Substitutions in a minibinder against a bacterial PIN domain protein

The target was a bacterial PIN domain protein, with the sequence: MNFLLDTHTLLWSLFEPTRLGRKGAEILGNADETIFVSVVSFWELSLKYSIGRLELNNVGPEDFPCLVRQAGFEVLPLAEADAATFHHLPRLEHKDPFDCLLIWQAISRKLTFISQDKACAAYKKQGLKVIW

The starting minibinder had the sequence: MSKEEKLLKYIKKLEKINPFLASRLKKKMSEDPEFKEKMEEYVEDVKDYDPQELLIAFFRMFQEVEKEQENQ

Folding the sequences together gives this model.
Amino acid sequence: MNFLLDTHTLLWSLFEPTRLGRKGAEILGNADETIFVSVVSFWELSLKYSIGRLELNNVGPEDFPCLVRQAGFEVLPLAEADAATFHHLPRLEHKDPFDCLLIWQAISRKLTFISQDKACAAYKKQGLKVIW
Amino acid sequence: MSKEEKLLKYIKKLEKINPFLASRLKKKMSEDPEFKEKMEEYVEDVKDYDPQELLIAFFRMFQEVEKEQENQ
């Protein structure tokens, strides 16, 4: 089974693993599982860093593609179809464009989304599988 | 302390602070003996490293091994 991390789960998996939920921790602790991190998360990290909404110690946002690969995660690109078909995702309570695009990638590519955000549950009817 | 013992000590410390990274490192080393040998060459004495320093050392050592493999 293939998994996609939301941006907070990515940060916690690298730097604060005790903040992960039980199911997320079990999956991340299994080195045979395929864990994706989207380039959308890299853009979110870079933006939040540039506007002072994120602090990183001894690493910059540009380090994350390498950090992700070195941690044994796989980078999920933003494909043309991901971007072009995004309009199929209804605009529900979850309005953050980064979160919406991550959710759309999870649905359209049939990845299980690892996220603590309870607002993701609104997308289960759209085909989102979410765990924590 | 030998290079092998330093790497084992490093992995034990990493496992305490981030067992997910430790698990994935062990898997990579078991699947790639050349990677393991090179990690042993780059491992530092991490006796007094705090958790953030251990994480940065993980990424730095991995980076050095990847650079060496690219040049071959």

All structures and binding changes described here were computed predictions, not experimental observations.

The first mutant was K28→R + L55→M. K28, in the binder's second helix, had no steady contact with the target, while L55, in the fourth helix, packed against target F15. The mutant was expected to be a weaker binder than the starting design, which remained the running best. No reliable bound structure emerged, and this pair alone could not show which substitution was responsible.

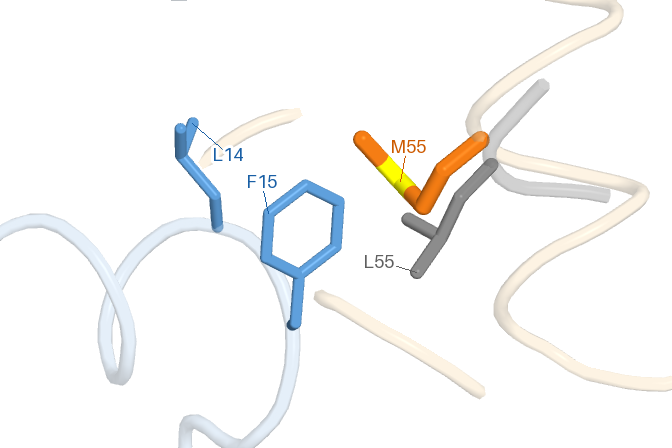
L55→M near target L14 and F15, with the old side chain in gray, the new one in orange and target residues in blue. Each close-up shows one of several predicted models, with close polar atoms joined by dashes; a bond that most other predictions lack is treated as absent in the text.

L25→I changed a residue of the binder's second helix that made no consistent target contact. A weaker binder was expected, and the substitution was dropped. Its placement on the target was uncertain, so contacts offered no explanation. Isoleucine branches closer to the backbone than leucine and suits helices less well, which may have unsettled this part of the binder.

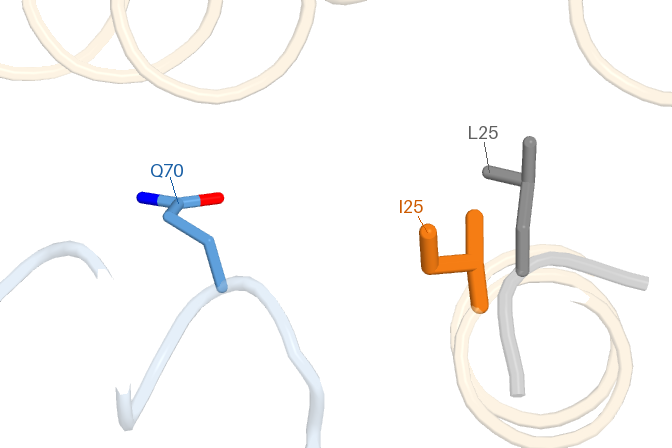
L25→I, shown with target Q70.

Next, L55→M was tried alone, replacing the leucine that rested on target F15. This mutant was expected to be a weaker binder than the running best and was set aside. The prediction did not settle on a binding position. Methionine is also hydrophobic, but its flexible, unbranched chain may have fitted the aromatic ring less snugly.

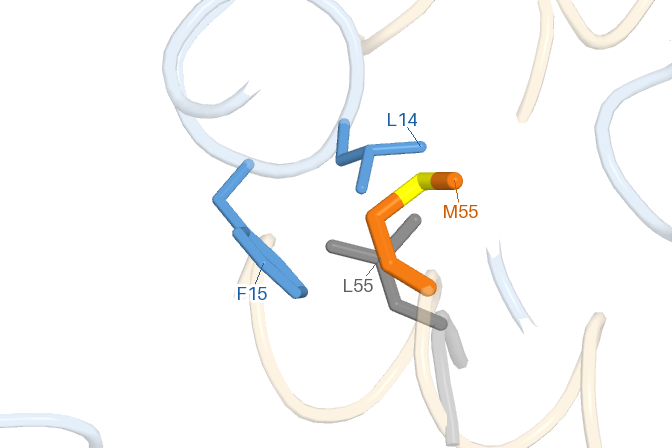
L55→M beside target L14 and F15.

K28→R was also tried alone, at the binder position where lysine had no lasting hold on the target. The result was expected to be a weaker binder, so the starting design stayed in place. The complex could not be modelled with confidence, and the contacts did not explain the cost of exchanging one positive side chain for another.

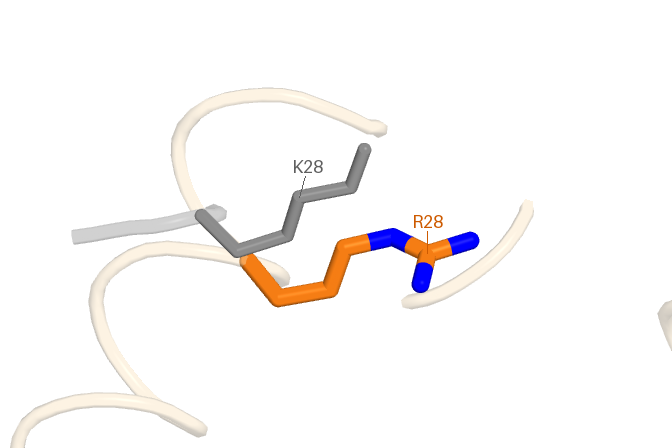
K28→R, with no target residue close enough to be drawn.

F59→I replaced a ring in the binder's fourth helix that packed against L67 and Q70 on a target helix. It was expected to make a weaker binder and was not kept. No dependable arrangement of the two chains was found. The shorter isoleucine probably could not cover the surface that the broad, flat ring had covered.

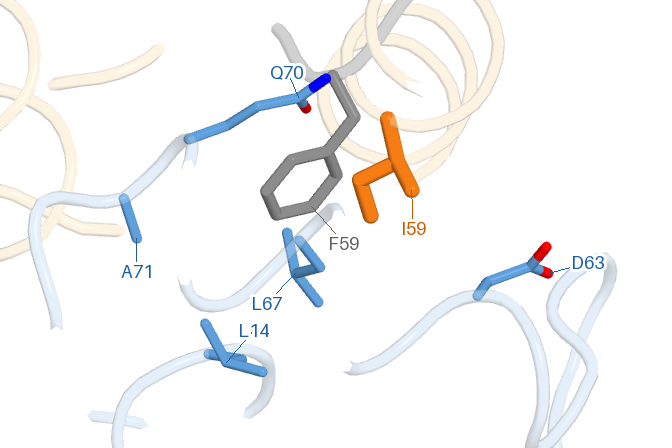
F59→I among target L14, D63, L67, Q70 and A71.

The next mutant was K28→R + F62→M. Binder K28 lacked a steady partner, and F62, in the fourth helix, lay against target Q70. Together the substitutions were expected to give a stronger binder, and this mutant became the running best.

M62 still packed against target Q70, and R28 had no regular contact. Elsewhere, binder E66 gained a hydrogen bond to target Q70, and binder F20 reached target S13. Binder R24 lost its hydrogen bond to the backbone of target G72 and gained one to that of target L28. Since K28→R alone had fared worse, methionine was the likelier source of the gain, perhaps because it could bend around Q70 and let its neighbors settle. F62→M was not tested without R28, however.

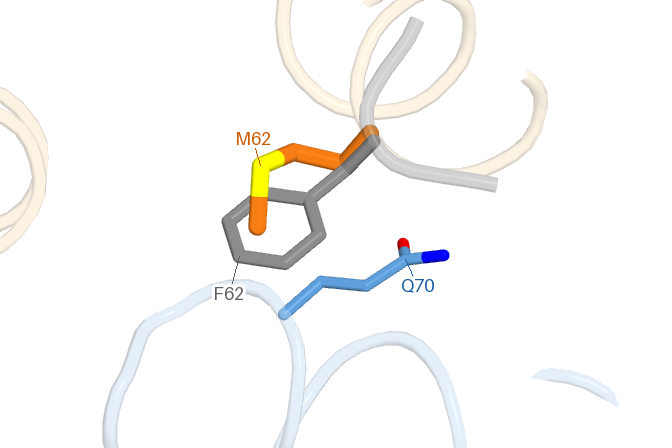
F62→M next to target Q70.

Q69→E added a negative charge farther along the binder's fourth helix, where glutamine had no steady target contact. The mutant was expected to be a stronger binder and took over as the running best, carrying R28, M62 and E69. The glutamate had no stable partner on the target either, so contacts did not account for the gain. An effect on the binder's own helix or overall charge was possible.

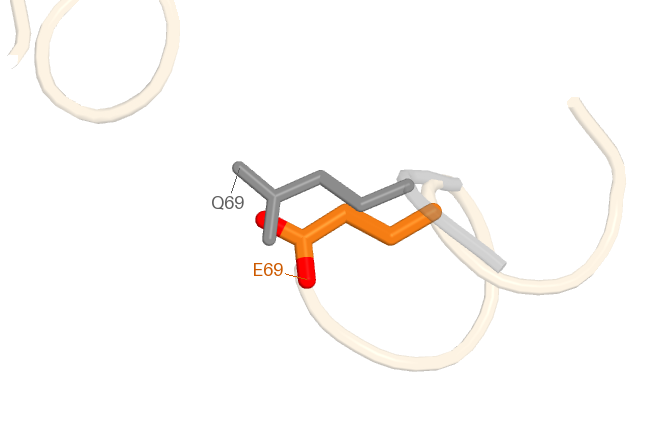
Q69→E, with no target residue near enough to appear.

L21→Q + S23→K altered the binder's second helix, where L21 packed against target A71 and S23 formed a hydrogen bond to the backbone of target G29. A much weaker binder was expected, and neither substitution was carried forward. The mutant could not be placed reliably on the target. Glutamine may have spoiled a hydrophobic contact, or the long lysine may have been crowded against the target backbone, but the effects were not separated.

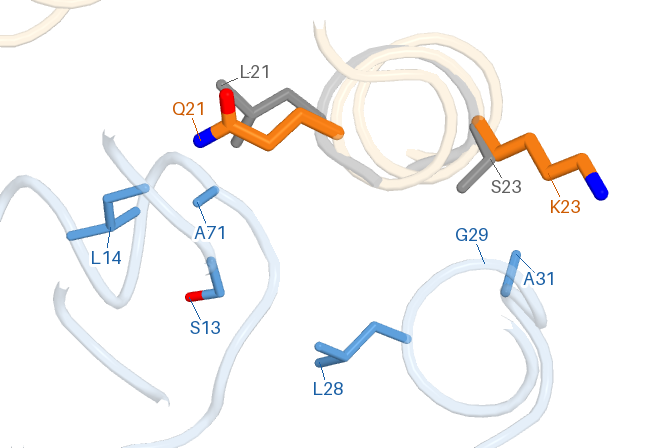
L21→Q + S23→K with target S13, L14, L28, G29, A31 and A71.

R24→A shortened a well-connected side chain in the same binder helix. The arginine made hydrogen bonds to the backbone of target L28, N30 and E33 and packed against target A31, G72 and F73. Without it, the design was expected to be a much weaker binder, and the running best was unchanged. No trustworthy bound structure was obtained. Arginine can donate hydrogen bonds to several backbone carbonyls while its long stem packs nearby, and alanine probably left this site between target loops empty.

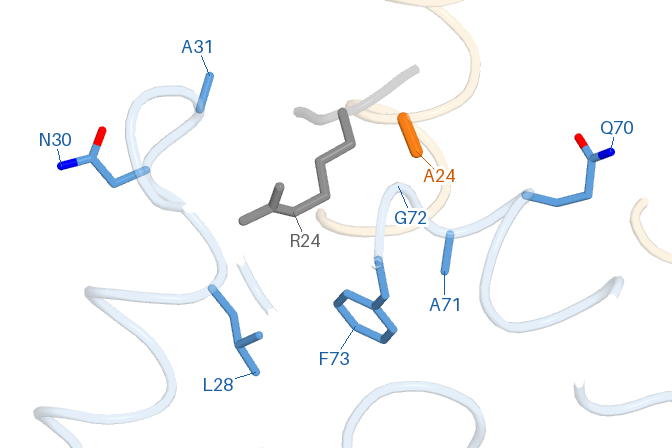
R24→A with target L28, N30, A31, Q70, A71, G72 and F73.

M62→F restored the original binder residue in place of the methionine lying against target Q70, while keeping R28 and E69. The reversion was expected to be a much weaker binder and was discarded. Its binding position was uncertain. The comparison isolated methionine as important in this background, and suggested that a rigid ring fitted less well beside Q70.

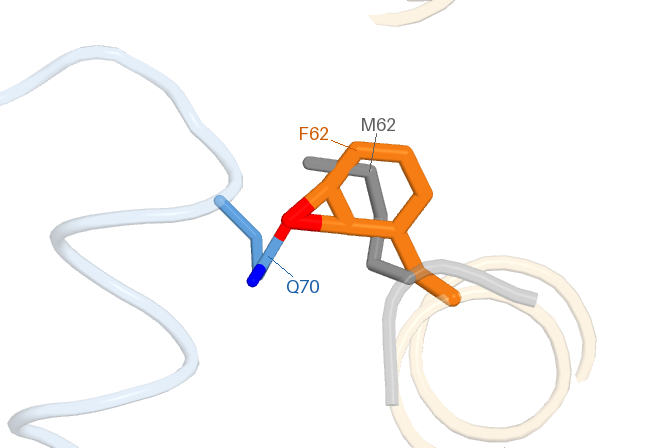
M62→F alongside target Q70.

Q63→K put a positive charge in the binder's fourth helix, where glutamine only grazed target Q70. This mutant was expected to be a much weaker binder than the running best, and it was not retained.

The lysine packed against target D63 and formed a salt bridge with it. Binder R24 gained contacts with target A71 and G72, and binder R28 made a hydrogen bond to target Q70. However, binder F58 and F59 both lost their packing on Q70, and binder S23 lost its hydrogen bond to target G29. The new charge pair may have drawn the helix out of position, at a cost in packing greater than the salt bridge could repay.

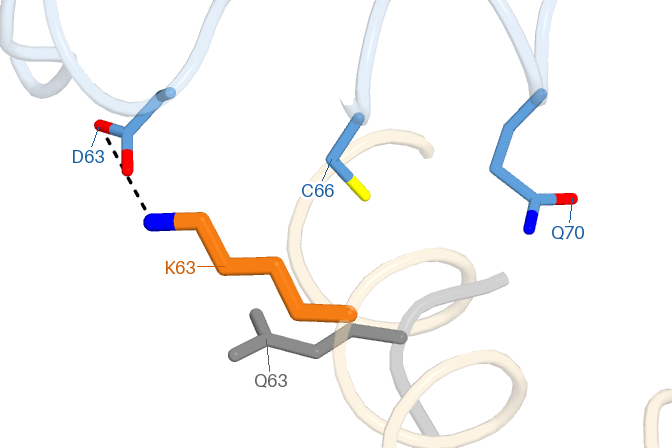
Q63→K near target D63, C66 and Q70.

S23→A removed the binder hydroxyl that bonded to the backbone of target G29. The mutant was expected to be a stronger binder, and A23 joined R28, M62 and E69 in the running best. Alanine only brushed target G29 and A31, so the hydrogen bond appeared dispensable. Alanine favors helices more than serine does and has no polar group to strip of water, and either property could have helped in this close spot.

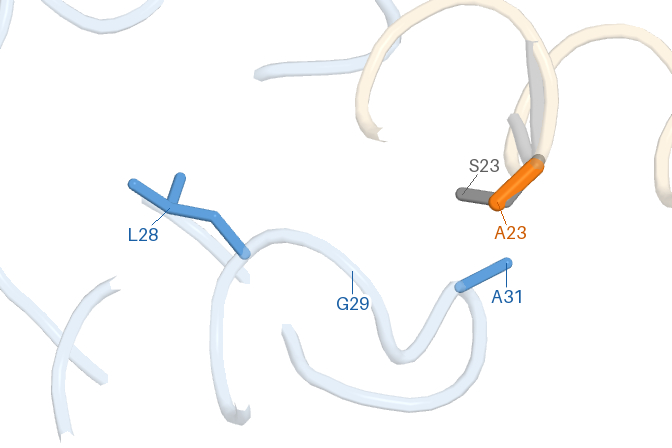
S23→A beside target L28, G29 and A31.

M62→F was then tested with A23 present, again replacing the binder methionine that packed on target Q70. Once more a much weaker binder was expected, and M62 stayed. The prediction gave no clear placement, consistent with the idea that the flexible side chain suited this site better than the ring.

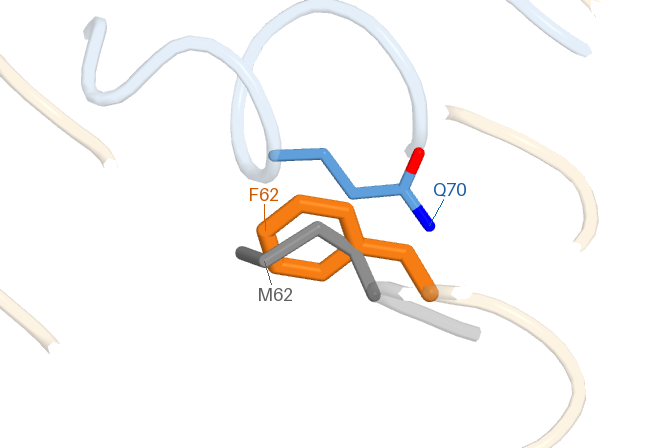
M62→F and target Q70.

L55→M was applied to the new running best, in which binder L55 still leaned on target F15. Here it was expected to produce a much weaker binder, and leucine was kept. The methionine lost the F15 contact and only skimmed target L14, while binder Q63 lost a hydrogen bond it had by then formed with target Q70. Leucine's branched shape probably helped seat the whole fourth helix, in keeping with the earlier L55→M mutants.

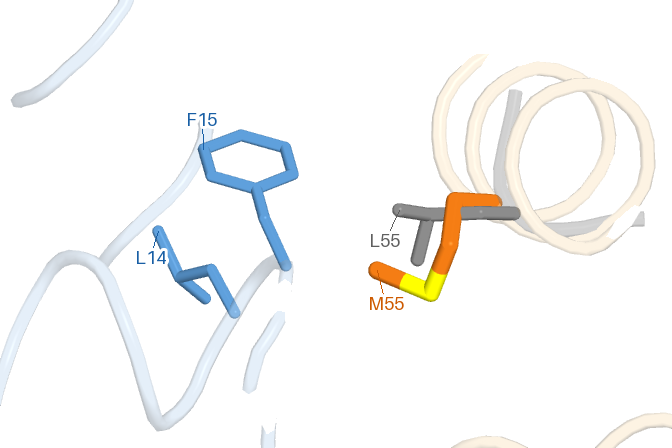
L55→M with target L14 and F15.

K27→H replaced a lysine in the binder's second helix that packed against the target loop residues A31 and D32, and had formed a salt bridge with D32 in the starting design. The mutant was expected to be a much weaker binder and was rejected. Histidine kept the A31 contact but lost D32, and binder R24 no longer packed on target G72. Being shorter and mostly uncharged at neutral pH, histidine was probably a poorer partner for the acidic loop.

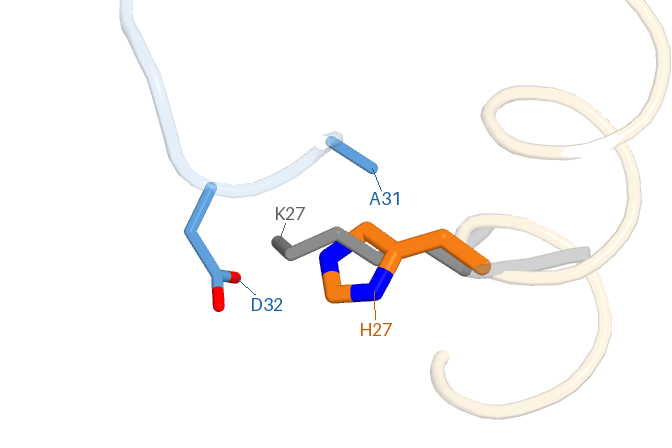
K27→H next to target A31 and D32.

F59→I was tried on the same running best, where the binder's ring still covered target L67 and Q70. A much weaker binder was expected, so phenylalanine remained.

Isoleucine touched target V59 and L67 but not Q70, and binder F58 also moved from target Q70 to L67. Binder R28 gained a hydrogen bond to target Q70, binder R24 traded packing on target G72 for A71, and binder F20 lost target S13. The smaller side chain seemed to let the binder slip. As with Q63→K, new contacts apparently did not make up for the packing lost on Q70.

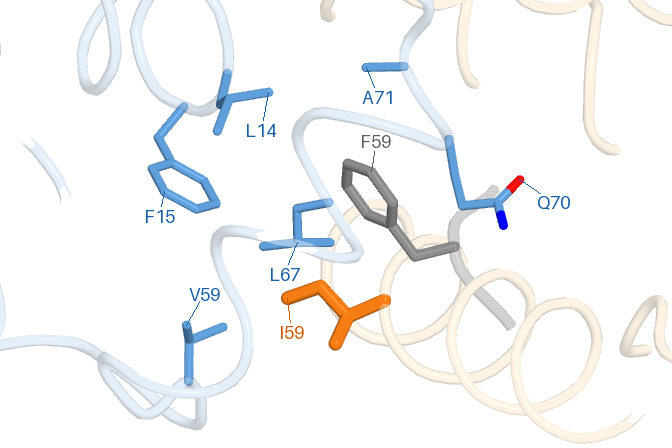
F59→I with target L14, F15, V59, L67, Q70 and A71.

The best design overall carried S23→A + K28→R + F62→M + Q69→E. It was expected to be a much stronger binder than the starting design, and its interface was predicted with confidence.

Its sequence was: MSKEEKLLKYIKKLEKINPFLAARLKKRMSEDPEFKEKMEEYVEDVKDYDPQELLIAFFRMMQEVEKEEENQ

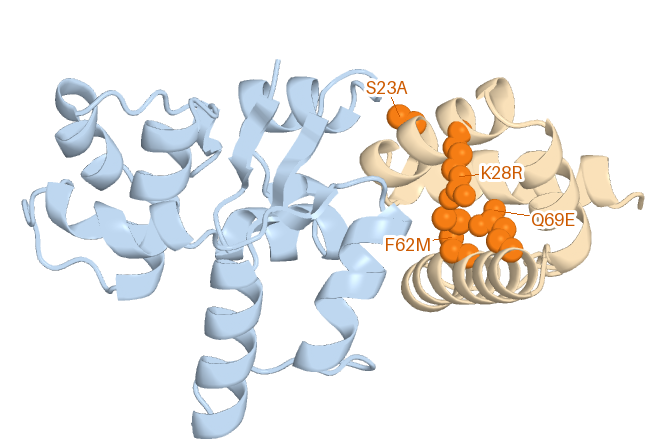
The final complex, with the target in pale blue, the binder in pale orange and side chains that differ from the start as orange spheres.

Around the binder's second helix, the predictions favored arginine at position 24 to bond with the target backbone at L28, N30, A31 and E33, a long, positive lysine at 27 beside target D32, and a small alanine at 23. Binder F20 covered target S13, P17, L20, A25, L28 and G29, and binder N18 bonded to the backbone of target S13 and L14, though neither was varied. Binder L21 supplied a hydrophobic contact with target A71.

On the fourth helix, the predictions favored branched leucine at 55 against target F15, an aromatic ring at 59 across target L67 and Q70, and flexible methionine at 62. Target Q70 was the center of this patch, packed by binder F58, F59 and M62 and hydrogen bonded by binder Q63 and E66. Glutamate at 69 was favored without a steady contact, while R28 showed no benefit of its own.

The predictions disfavored shortening binder R24, K27 or F59, placing methionine at 55, phenylalanine at 62 or isoleucine at 25, and combining L21→Q + S23→K. They also disfavored lysine at 63, whose new salt bridge came with a loss of packing around target Q70.